Target, a class I SAM-dependent methyltransferase from Bacteria (possibly one domain of it): MMRRCPLCNTPKPALYHQDRRRDYYQCATCALVFVPAEQHLDARQEKAEYDQHQNSPHDTGYRRFLGRLFAPLVAKLPQDSHGLDFGCGPGPTLSVMFEEAGFAMAVYDIFYAPDVEVLNRQYDFITATEVLEHLARPGEELSQLVEKLVPGGYLGVMTKRVSTPEAFARWHYINDPTHVCFFSEATFCWIAERWDMAVEFPAADVVLLRR
Starting antibody Fv, VH then VL: VH: EVQLVQSGPELKKPGASVKVSCKASGYTFTDDSMNWVRQAPGQGLEWMGWISVRYRLTTYADDFKGRFVFSLDTSVSTAYLQISSLKAEDTAVYYCERGIFTGNWGQGTLVTVSS VL: DIQVTQSPSSLSASVGDRVTITCITSTDEPVIFNWYQQKPGKVPKLLISGTSNLQPGVPSRFSGSGSGTDFTLTISSLQPEDVATYYCLQFLAGSFTFGQGTKVEIK

The predicted pose of the binder on its target:
């Protein structure tokens, strides 16, 4: 059976890159670069990789990194906006930053904050920082996230973006075995059209999508 | 309607302690942080730090590390600022503010430190 | 050290004049600014949040703008009730820094 893009379901992606561990295909329609599902880590292996990371809401370097999303997103938000930090990780830092500014923010992470009740409501904004590159089924996940946005709501994404094939081949971002989807500007423009959203690129690793 | 009601003025001697309270109403107390701001007589505003109500995390500005302690009592929706080993230069109005972008301020608490 | 410089420290202008107050940050990192008005004996009042978002009930003659390192509060036509001290507040990485204040008077 024909291999298909996990974002847009277009068949026959082309081989884009290959290293000693994995294959990387690119979709002809949405430009997503992805690793075949049979080469993904299982859930136990995936969590073991994540457990090696330590994040703290007091880490000023990490807060500055998140500031690249936080600052442009906050500038878009009405007063009293209510948000969701999707994929918050073991030490939720971004939700703390939003609380400092006066925005209520729920947190969710399948491993570290698995309270699915927060997924049963709508939000004025949703953040996904260092999340999209880990999604095995980004089309399904994005569809569910968009459903959780109110009309005019924002989805704020932090993920490094694909540039050239030569840069990709040398890119340390592909060395993380949990990274299975790699997004370009073209991919986000496709997402915006597919879900009828406006798109902005405030920084190289930041995307704002408005429903 | 959101209200932040602070405790009344305090007159203290150097070396004493003071605890200023800030009682919140009109919103879900755990949804926002509480900020503390100082204004010495005739001076500008100084951000002292904040406390996350949900996570019980604190951040203090550099000049306020040590003698200044933020705390909470969520059963009565109240935030506290405690200042120990009071000095004359601690004489100021102390404000609480709900998440700094909300514009909800307490009325201020004058703390006067004199021998 | 990240510093915020607010200028001018004071100004005197006539009713109807355009007034501009500037805050400059020493950082090249993404920042946002709030602007506050404080009248004598009163608590501060938030005018502008997130650099340019006018707060409910604030007259439309107030506006905020800026990016990078330079941020401004503008009063397009100064009114007698605008006599106050104005402060900017920088938010960077969970740290807040007030500017030194600008005292605005009517000539």
């Amino acid at each position: 059976m024909m291999r298909r893009c996990p974002l847009c379901n277009t068949p026959k992606p082309a081989l884009y890159h290959q290293d000693r561990r994995r294959d990387y295909y690119q979709c002809a329609t949405c430009a997503l670069v992805f690793v075949p599902a049979e080469q993904h880590l299982d859930a136990r292996q995936e969590k073991a990789e994540y457990d090696q990371h330590q994040n703290s809401p007091h880490d000023t370097g990490y807060r500055r990194f998140l500031g690249r999303l936080f600052a442009p997103l906050v500038a878009k938000l009405p007063q009293d906006s209510h948000g969701l930090d999707f994929g918050c990780g073991p030490g939720p830092t971004l939700s703390v930053m939003f609380e400092e500014a006066g925005f209520a923010m729920a947190v969710y992470d399948i491993f570290y904050a698995p309270d699915v009740e927060v997924l049963n409501r709508q939000y004025d904004f949703i953040t996904a920082t260092e999340v999209l590159e880990h999604l095995a089924r980004p089309g399904e996940e994005l569809s569910q996230l968009v459903e959780k946005l109110v009309p005019g709501g924002y989805l704020g994404v932090m993920t490094k973006r694909v540039s050239t094939p030569e840069a990709f081949a040398r890119w340390h971002y592909i060395n993380d075995p949990t990274h299975v989807c790699f997004f370009s500007e073209a991919t986000f423009c496709w997402i915006a059209e597919r879900w009828d959203m406006a798109v902005e690129f405030p920084a190289a690793d930041v995307v704002l999508l408005r429903r | 309607e959101v209200q932040l009601v602070q405790s009344g003025p305090e007159l203290k001697k150097p070396g004493a302690s003071v605890k200023v309270s800030c009682k919140a109403s009109g919103y879900t107390f755990t949804d926002d942080s509480m900020n503390w701001v100082r204004q010495a007589p005739g001076q500008g505003l100084e951000w002292m730090g904040w406390i996350s109500v949900r996570y019980r995390l604190t951040t203090y500005a550099d000049d306020f590390k040590g003698r200044f302690v933020f705390s909470l009592d969520t059963s009565v929706s109240t935030a506290y600022l405690q200042i120990s080993s009071l000095k004359a230069e601690d004489t100021a109005v102390y404000y609480c503010e709900r998440g700094i972008f909300t514009g909800n301020w307490g009325q201020g608490t004058l703390v006067t430190v004199s021998s | 050290d990240i510093q915020v410089t607010q200028s001018p420290s004071s100004l005197s202008a006539s009713v109807g004049d355009r007034v501009t107050i500037t805050c400059i940050t020493s950082t090249d990192e993404p920042v946002i600014f709030n602007w506050y008005q404080q009248k004598p004996g009163k608590v501060p009042k938030l005018l502008i949040s997130g650099t340019s978002n006018l707060q409910p009930g604030v007259p439309s003659r107030f506006s905020g703008s800026g990016s990078g390192t330079d941020f401004t509060l503008t009063i397009s036509s100064l009114q007698p009730e605008d006599v106050a001290t104005y402060y900017c507040l920088q938010f960077l990485a969970g740290s807040f820094t007030f500017g030194q204040g600008t005292k605005v008077e009517i000539k």

Class I methyltransferases transfer a methyl group from S-adenosylmethionine to a substrate. The antibody's site on this one mixes three kinds of surface. R63, R64 and R68 of the target are positively charged, while its D80, E99 and E100 are negatively charged. Between them lie apolar residues, including F70, A71, V74, V96 and A101, and a stretch of exposed backbone around G102.

In the starting model, VH covers the acidic side. S33 bonds to E99, R54 forms a salt bridge with E99, R98 forms one with D80, and F101 packs against V74, A101 and F103. VL covers the basic side and the apolar helix: E29 pairs with R64, I32 rests on A71 and V74, and F91 sits on F70.

Residues are numbered sequentially along each chain. Everything here, structures and effects alike, comes from a prediction model rather than from measurement, so real binding may differ. Each variant is compared with the reference, the best design so far.

Variant 1: VH D32N

Q: D32 sits in CDR-H1 and packs on the target's G102. What happens when this acid becomes its neutral amide?

A: Predicted binding is greatly improved, and the change is carried forward. N32 still packs on G102 and now also makes a side-chain hydrogen bond to that residue's backbone. Nearby, VH S33 gains packing on E100. A likely reason is charge: asparagine stays polar but removes a negative charge from a region where the target already has E99 and E100.

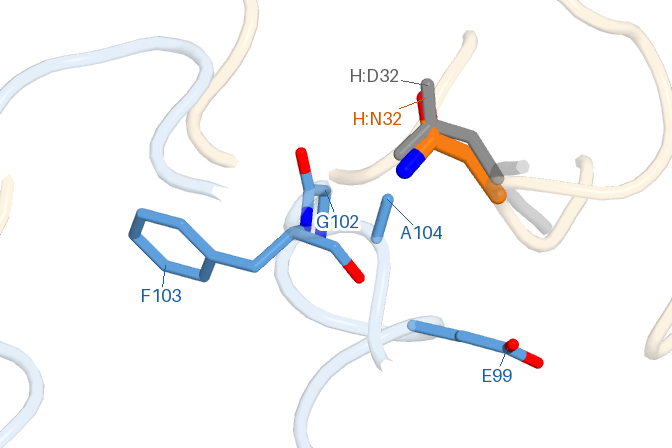
Close-up of VH D32N with target residues E99, G102, F103 and A104; old side chain gray, new one orange, target blue. Here and below, any dashes link polar atoms that lie close in one sampled model; some don't hold up in repeat predictions, and the text doesn't count them.

Variant 2: VH S52N + VL I32V

Q: S52 in CDR-H2 just grazes E99, and I32 in CDR-L1 lies on A71 and V74. What do a larger polar residue at the first position and a slightly smaller apolar one at the second do together?

A: The pair is predicted to bind better, and both changes join the reference. N52 hydrogen-bonds to E99 and packs on V96, while V32 keeps both of its apolar neighbors. VH R54 loses some packing on E99. The new contacts at N52 may contribute, since its side chain is longer than serine's, but the two changes were never separated, so neither can claim the gain.

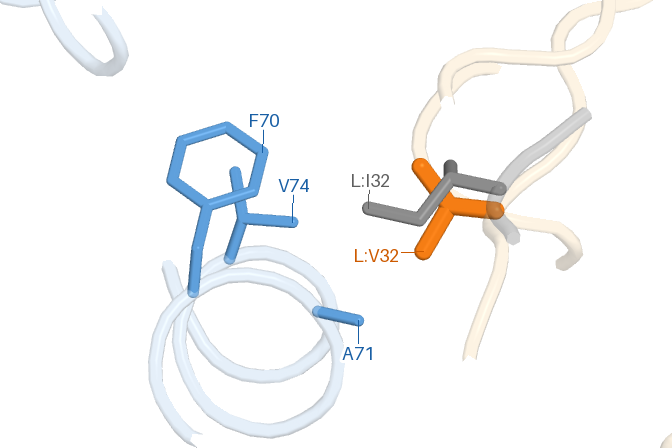
Close-up of VL I32V with target residues F70, A71 and V74.

Variant 3: VH S33K

Q: S33 in CDR-H1 pairs backbone to backbone with E99 and packs on E100. Can a long, positively charged lysine take its place beside two acids?

A: No: predicted binding is reduced by a large margin, and the reference stays as it was. The model finds no reliable placement for K33, so the old contacts cannot be counted on. Opposite charges alone would seem to favor lysine here, so its size is the likelier problem.

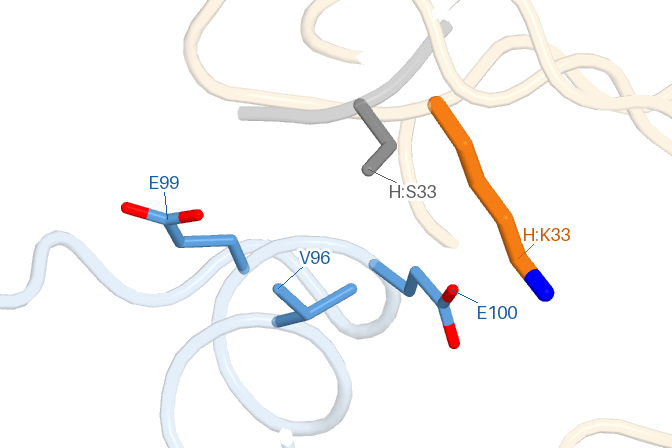
Close-up of VH S33K with target residues V96, E99 and E100.

Variant 4: VH F101L

Q: F101 in CDR-H3 packs on V74, A101 and F103, and its backbone bonds to that of A101. What if the aromatic ring gives way to a smaller apolar side chain?

A: Predicted binding is essentially unchanged, and F101 stays in the reference. L101 loses V74 but keeps A101, F103 and the backbone pairing, and its own backbone adds a hydrogen bond to Q79. Elsewhere, VH N32 gains a bond to the backbone of F103, while VL E29 loses packing on R64. Leucine is still apolar, which probably lets it serve in this pocket.

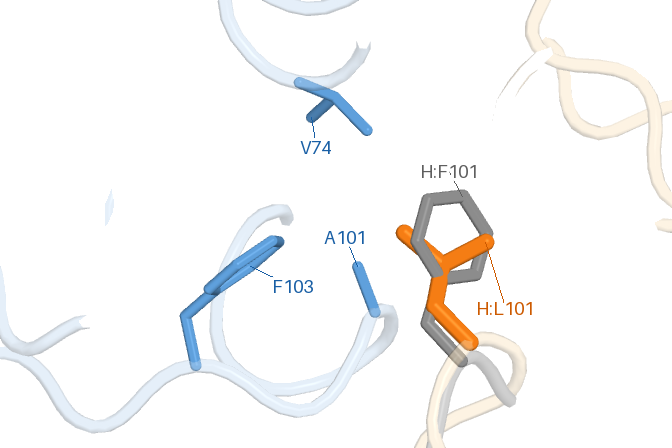
Close-up of VH F101L with target residues V74, A101 and F103.

Variant 5: VH S33N + VL P30M

Q: Here S33 becomes a mid-sized polar residue, while P30 in CDR-L1, which packs on R68, becomes a flexible apolar one. How does the pair fare?

A: It is predicted to be strongly harmful, and neither change is kept. N33 retains the backbone pairing with E99 and touches both E99 and E100, so its listed contacts look healthy. M30 only skims G67, R68 and A71, and VH N52 loses its packing on V96. The weaker contacts of M30 may matter, but the variant cannot say which change does the damage.

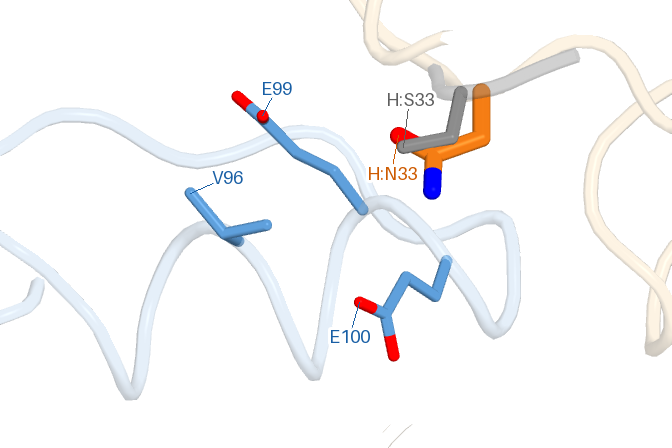
Close-up of VH S33N with target residues V96, E99 and E100.

Variant 6: VH N32F

Q: N32 now bonds to the backbone of G102 and packs on it. Would a large aromatic side chain do as well there?

A: This change is predicted to impair binding, so N32 remains. F32 reaches more of the target, packing on G102, F103 and A104, but it gives up the hydrogen bond to the G102 backbone. Phenylalanine's side chain has no polar group to replace that bond, and the wider packing apparently does not make up for it.

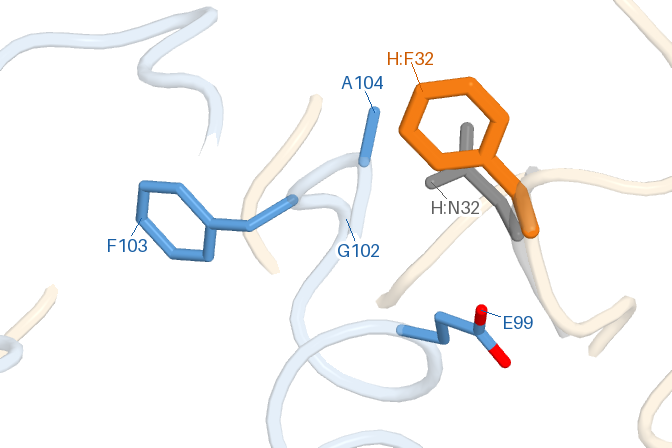
Close-up of VH N32F with target residues E99, G102, F103 and A104.

Variant 7: VL F91L

Q: F91 in CDR-L3 stacks its bulk on F70 of the target. What does trimming it to leucine do?

A: The change is predicted to be harmless, no better and no worse, and the reference keeps F91. L91 has no steady contact with the target, and VL A93 loses its packing on R64. The contacts would suggest a loss, so they do not explain this result; perhaps the F70 contact carries little weight in the prediction.

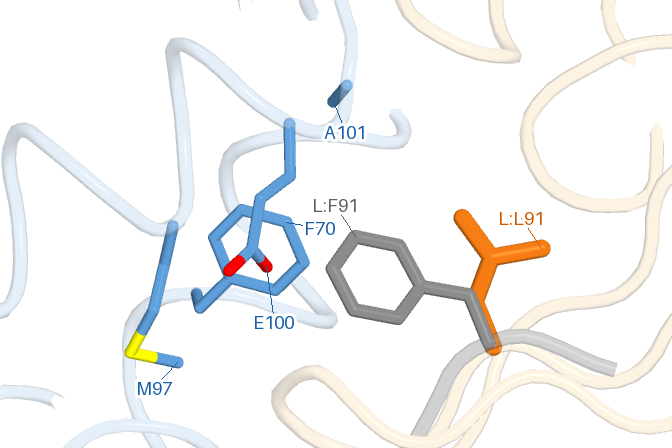
Close-up of VL F91L with target residues F70, M97, E100 and A101.

Variant 8: VL N53D + VL Q55D

Q: Two neighbors in CDR-L2 turn acidic. N53 bonds to the backbone of A75, and Q55 lies close to Q79. What do two added negative charges bring?

A: Predicted binding is reduced, and both changes are dropped. D53 loses the bond to A75 and merely brushes it, while D55 gains a hydrogen bond to Q79. VL V32 also loses its packing on V74. The lost anchor at A75 is a plausible cause, though the two changes are not tested apart.

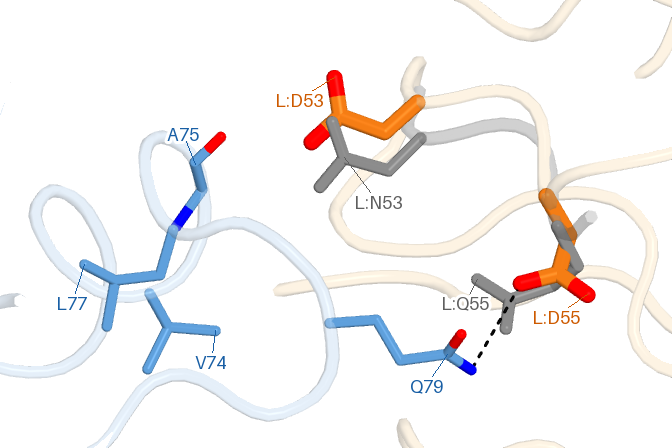
Close-up of VL N53D and Q55D with target residues V74, A75, L77 and Q79.

Variant 9: VL A93Y

Q: A93 in CDR-L3 bonds through its backbone to R63 and packs on R63 and R64. Does a large aromatic residue with a hydroxyl group improve on it?

A: Predicted binding holds level, so A93 stays. Y93 still packs on both arginines, but it exchanges the backbone bond to R63 for a hydrogen bond to R64. One polar contact replaces another, which may be why the balance hardly moves.

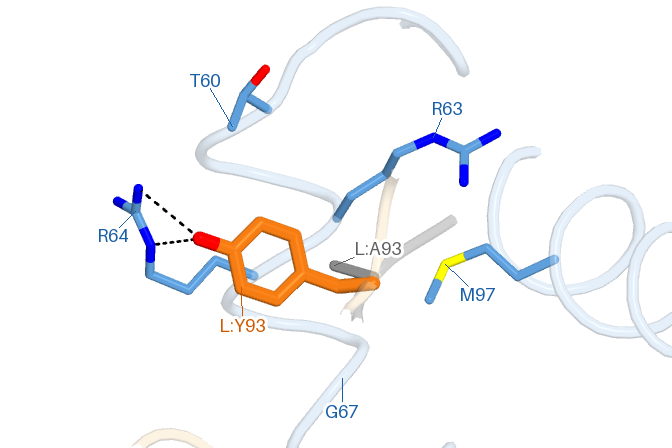
Close-up of VL A93Y with target residues T60, R63, R64, G67 and M97.

Variant 10: VH I100A

Q: I100 in CDR-H3 meets E100 of the target through a backbone-to-backbone hydrogen bond. What if its apolar side chain is cut back to a single methyl group?

A: This variant is predicted to bind better, and A100 enters the reference. The backbone bond to E100 is the same before and after, and no other contact change is seen, so the contacts do not explain the gain. They do show that the bond does not need isoleucine's bulk.

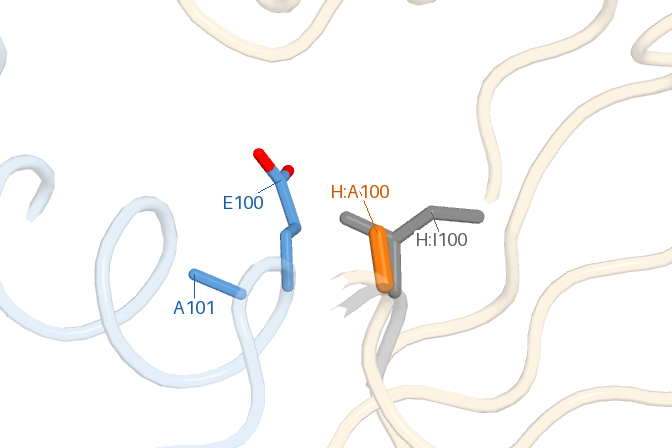
Close-up of VH I100A with target residues E100 and A101.

Variant 11: VH M34I + VL N53K

Q: M34 in CDR-H1 has no steady contact with the target, while N53 holds the backbone of A75. What follows when the first becomes isoleucine and the second a long, charged lysine?

A: Together they are predicted to make no real difference, and the reference is unchanged. I34 stays out of contact, as M34 was. K53 leaves A75 but bonds to the backbone of V74 and L77 and packs on L77. Lysine's greater length probably lets it find these substitutes.

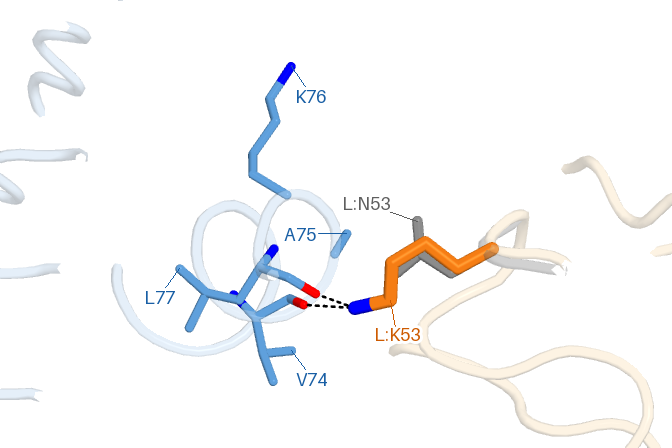
Close-up of VL N53K with target residues V74, A75, K76 and L77.

Variant 12: VH R54N + VL G94H

Q: R54 in CDR-H2 forms a salt bridge with E99, and G94 in CDR-L3 only grazes R63 and E100. Can the pair change without cost?

A: Predicted binding is about the same, and neither change is adopted. N54 replaces the salt bridge with a hydrogen bond to E99, while H94 packs on T60 and R63. The added contacts of H94 might offset a weaker hold on E99, but only the combined effect is known.

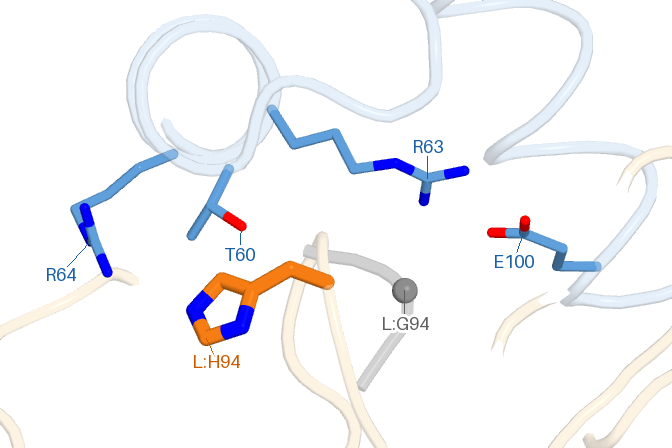
Close-up of VL G94H with target residues T60, R63, R64 and E100.

Variant 13: VH R98L

Q: R98 in CDR-H3 forms a salt bridge with D80. What happens if an apolar leucine stands there instead?

A: The change is predicted to be harmful, and R98 is retained. L98 makes no steady contact with the target. VH N32 also loses its bond to the G102 backbone, and VL F91 its packing on A101. Leucine has no charge to offer D80, which is the simplest reading of the loss.

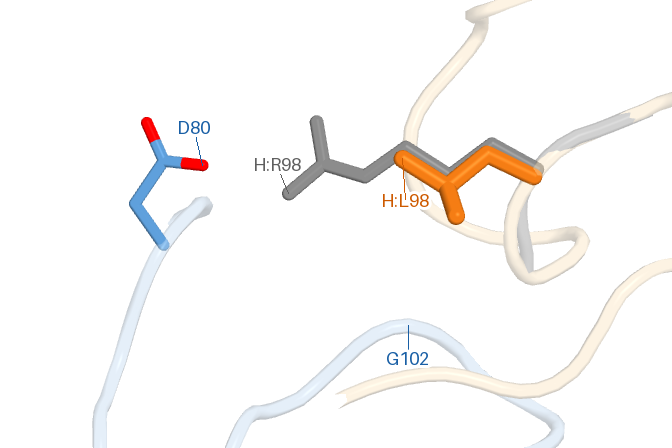
Close-up of VH R98L with target residues D80 and G102.

Variant 14: VH S33A

Q: S33 is changed once more, this time to a residue that is smaller and lacks the hydroxyl. Is that hydroxyl needed?

A: Apparently not: predicted binding is unchanged, and S33 stays in the reference. A33 keeps the backbone pairing with E99 and the packing on E100, and VH A100 gains a backbone bond to A101. Since those two contacts survive without the hydroxyl, a small side chain seems to be enough.

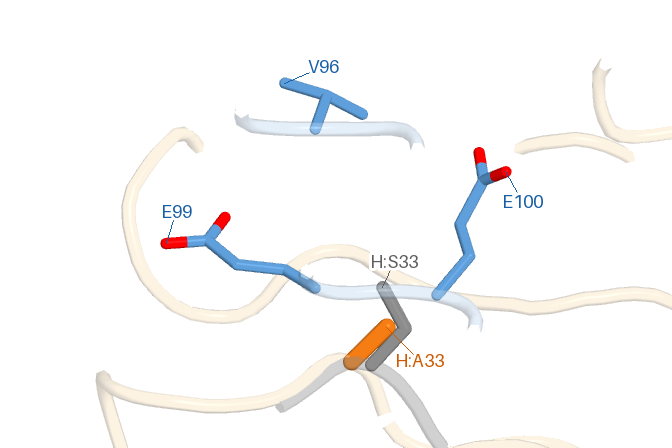
Close-up of VH S33A with target residues V96, E99 and E100.

What this target wants

The best design overall carries VH D32N, S52N and I100A with VL I32V, and it is predicted to bind far better than the start.

Final design, VH then VL: VH: EVQLVQSGPELKKPGASVKVSCKASGYTFTDNSMNWVRQAPGQGLEWMGWINVRYRLTTYADDFKGRFVFSLDTSVSTAYLQISSLKAEDTAVYYCERGAFTGNWGQGTLVTVSS VL: DIQVTQSPSSLSASVGDRVTITCITSTDEPVVFNWYQQKPGKVPKLLISGTSNLQPGVPSRFSGSGSGTDFTLTISSLQPEDVATYYCLQFLAGSFTFGQGTKVEIK

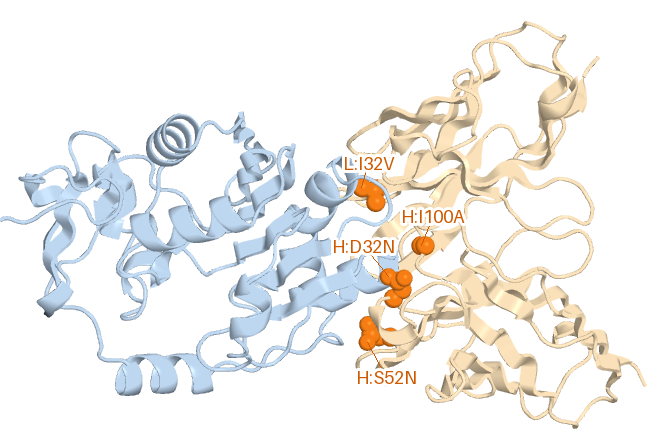
The whole final complex, target pale blue and binder pale orange, with the side chains that differ from the start as orange spheres.

The predictions favor a VH that answers the target's acids and exposed backbone. Position 32 wants a neutral polar side chain that can bond to the G102 backbone; asparagine outranks both aspartate and phenylalanine. Position 33 wants to be small: serine and alanine do equally well, lysine fares far worse, and asparagine does too, though only alongside P30M. Position 98 wants a positive charge for D80. Position 100 does better with alanine than with isoleucine, for reasons the contacts leave open. Position 101 accepts phenylalanine or leucine, both apolar.

Other lessons are looser. N52 in VH and V32 in VL arrived together, so their shared gain cannot be divided. In VL, positions 91 and 93 tolerate the one change tried at each. Position 53 can apparently be asparagine or lysine, each bonding to target backbone, whereas acids at 53 and 55 together are unfavorable. R54 in VH may be replaceable by asparagine, but that was seen only alongside G94H.

What to avoid, then, is a long side chain at VH 33, an acid or a bulky aromatic at VH 32, the loss of the charge at VH 98, and paired acids in CDR-L2. W50 and Y55 of VH and E29 of VL also contact the target in the final model, but they were never varied, so their importance remains untested.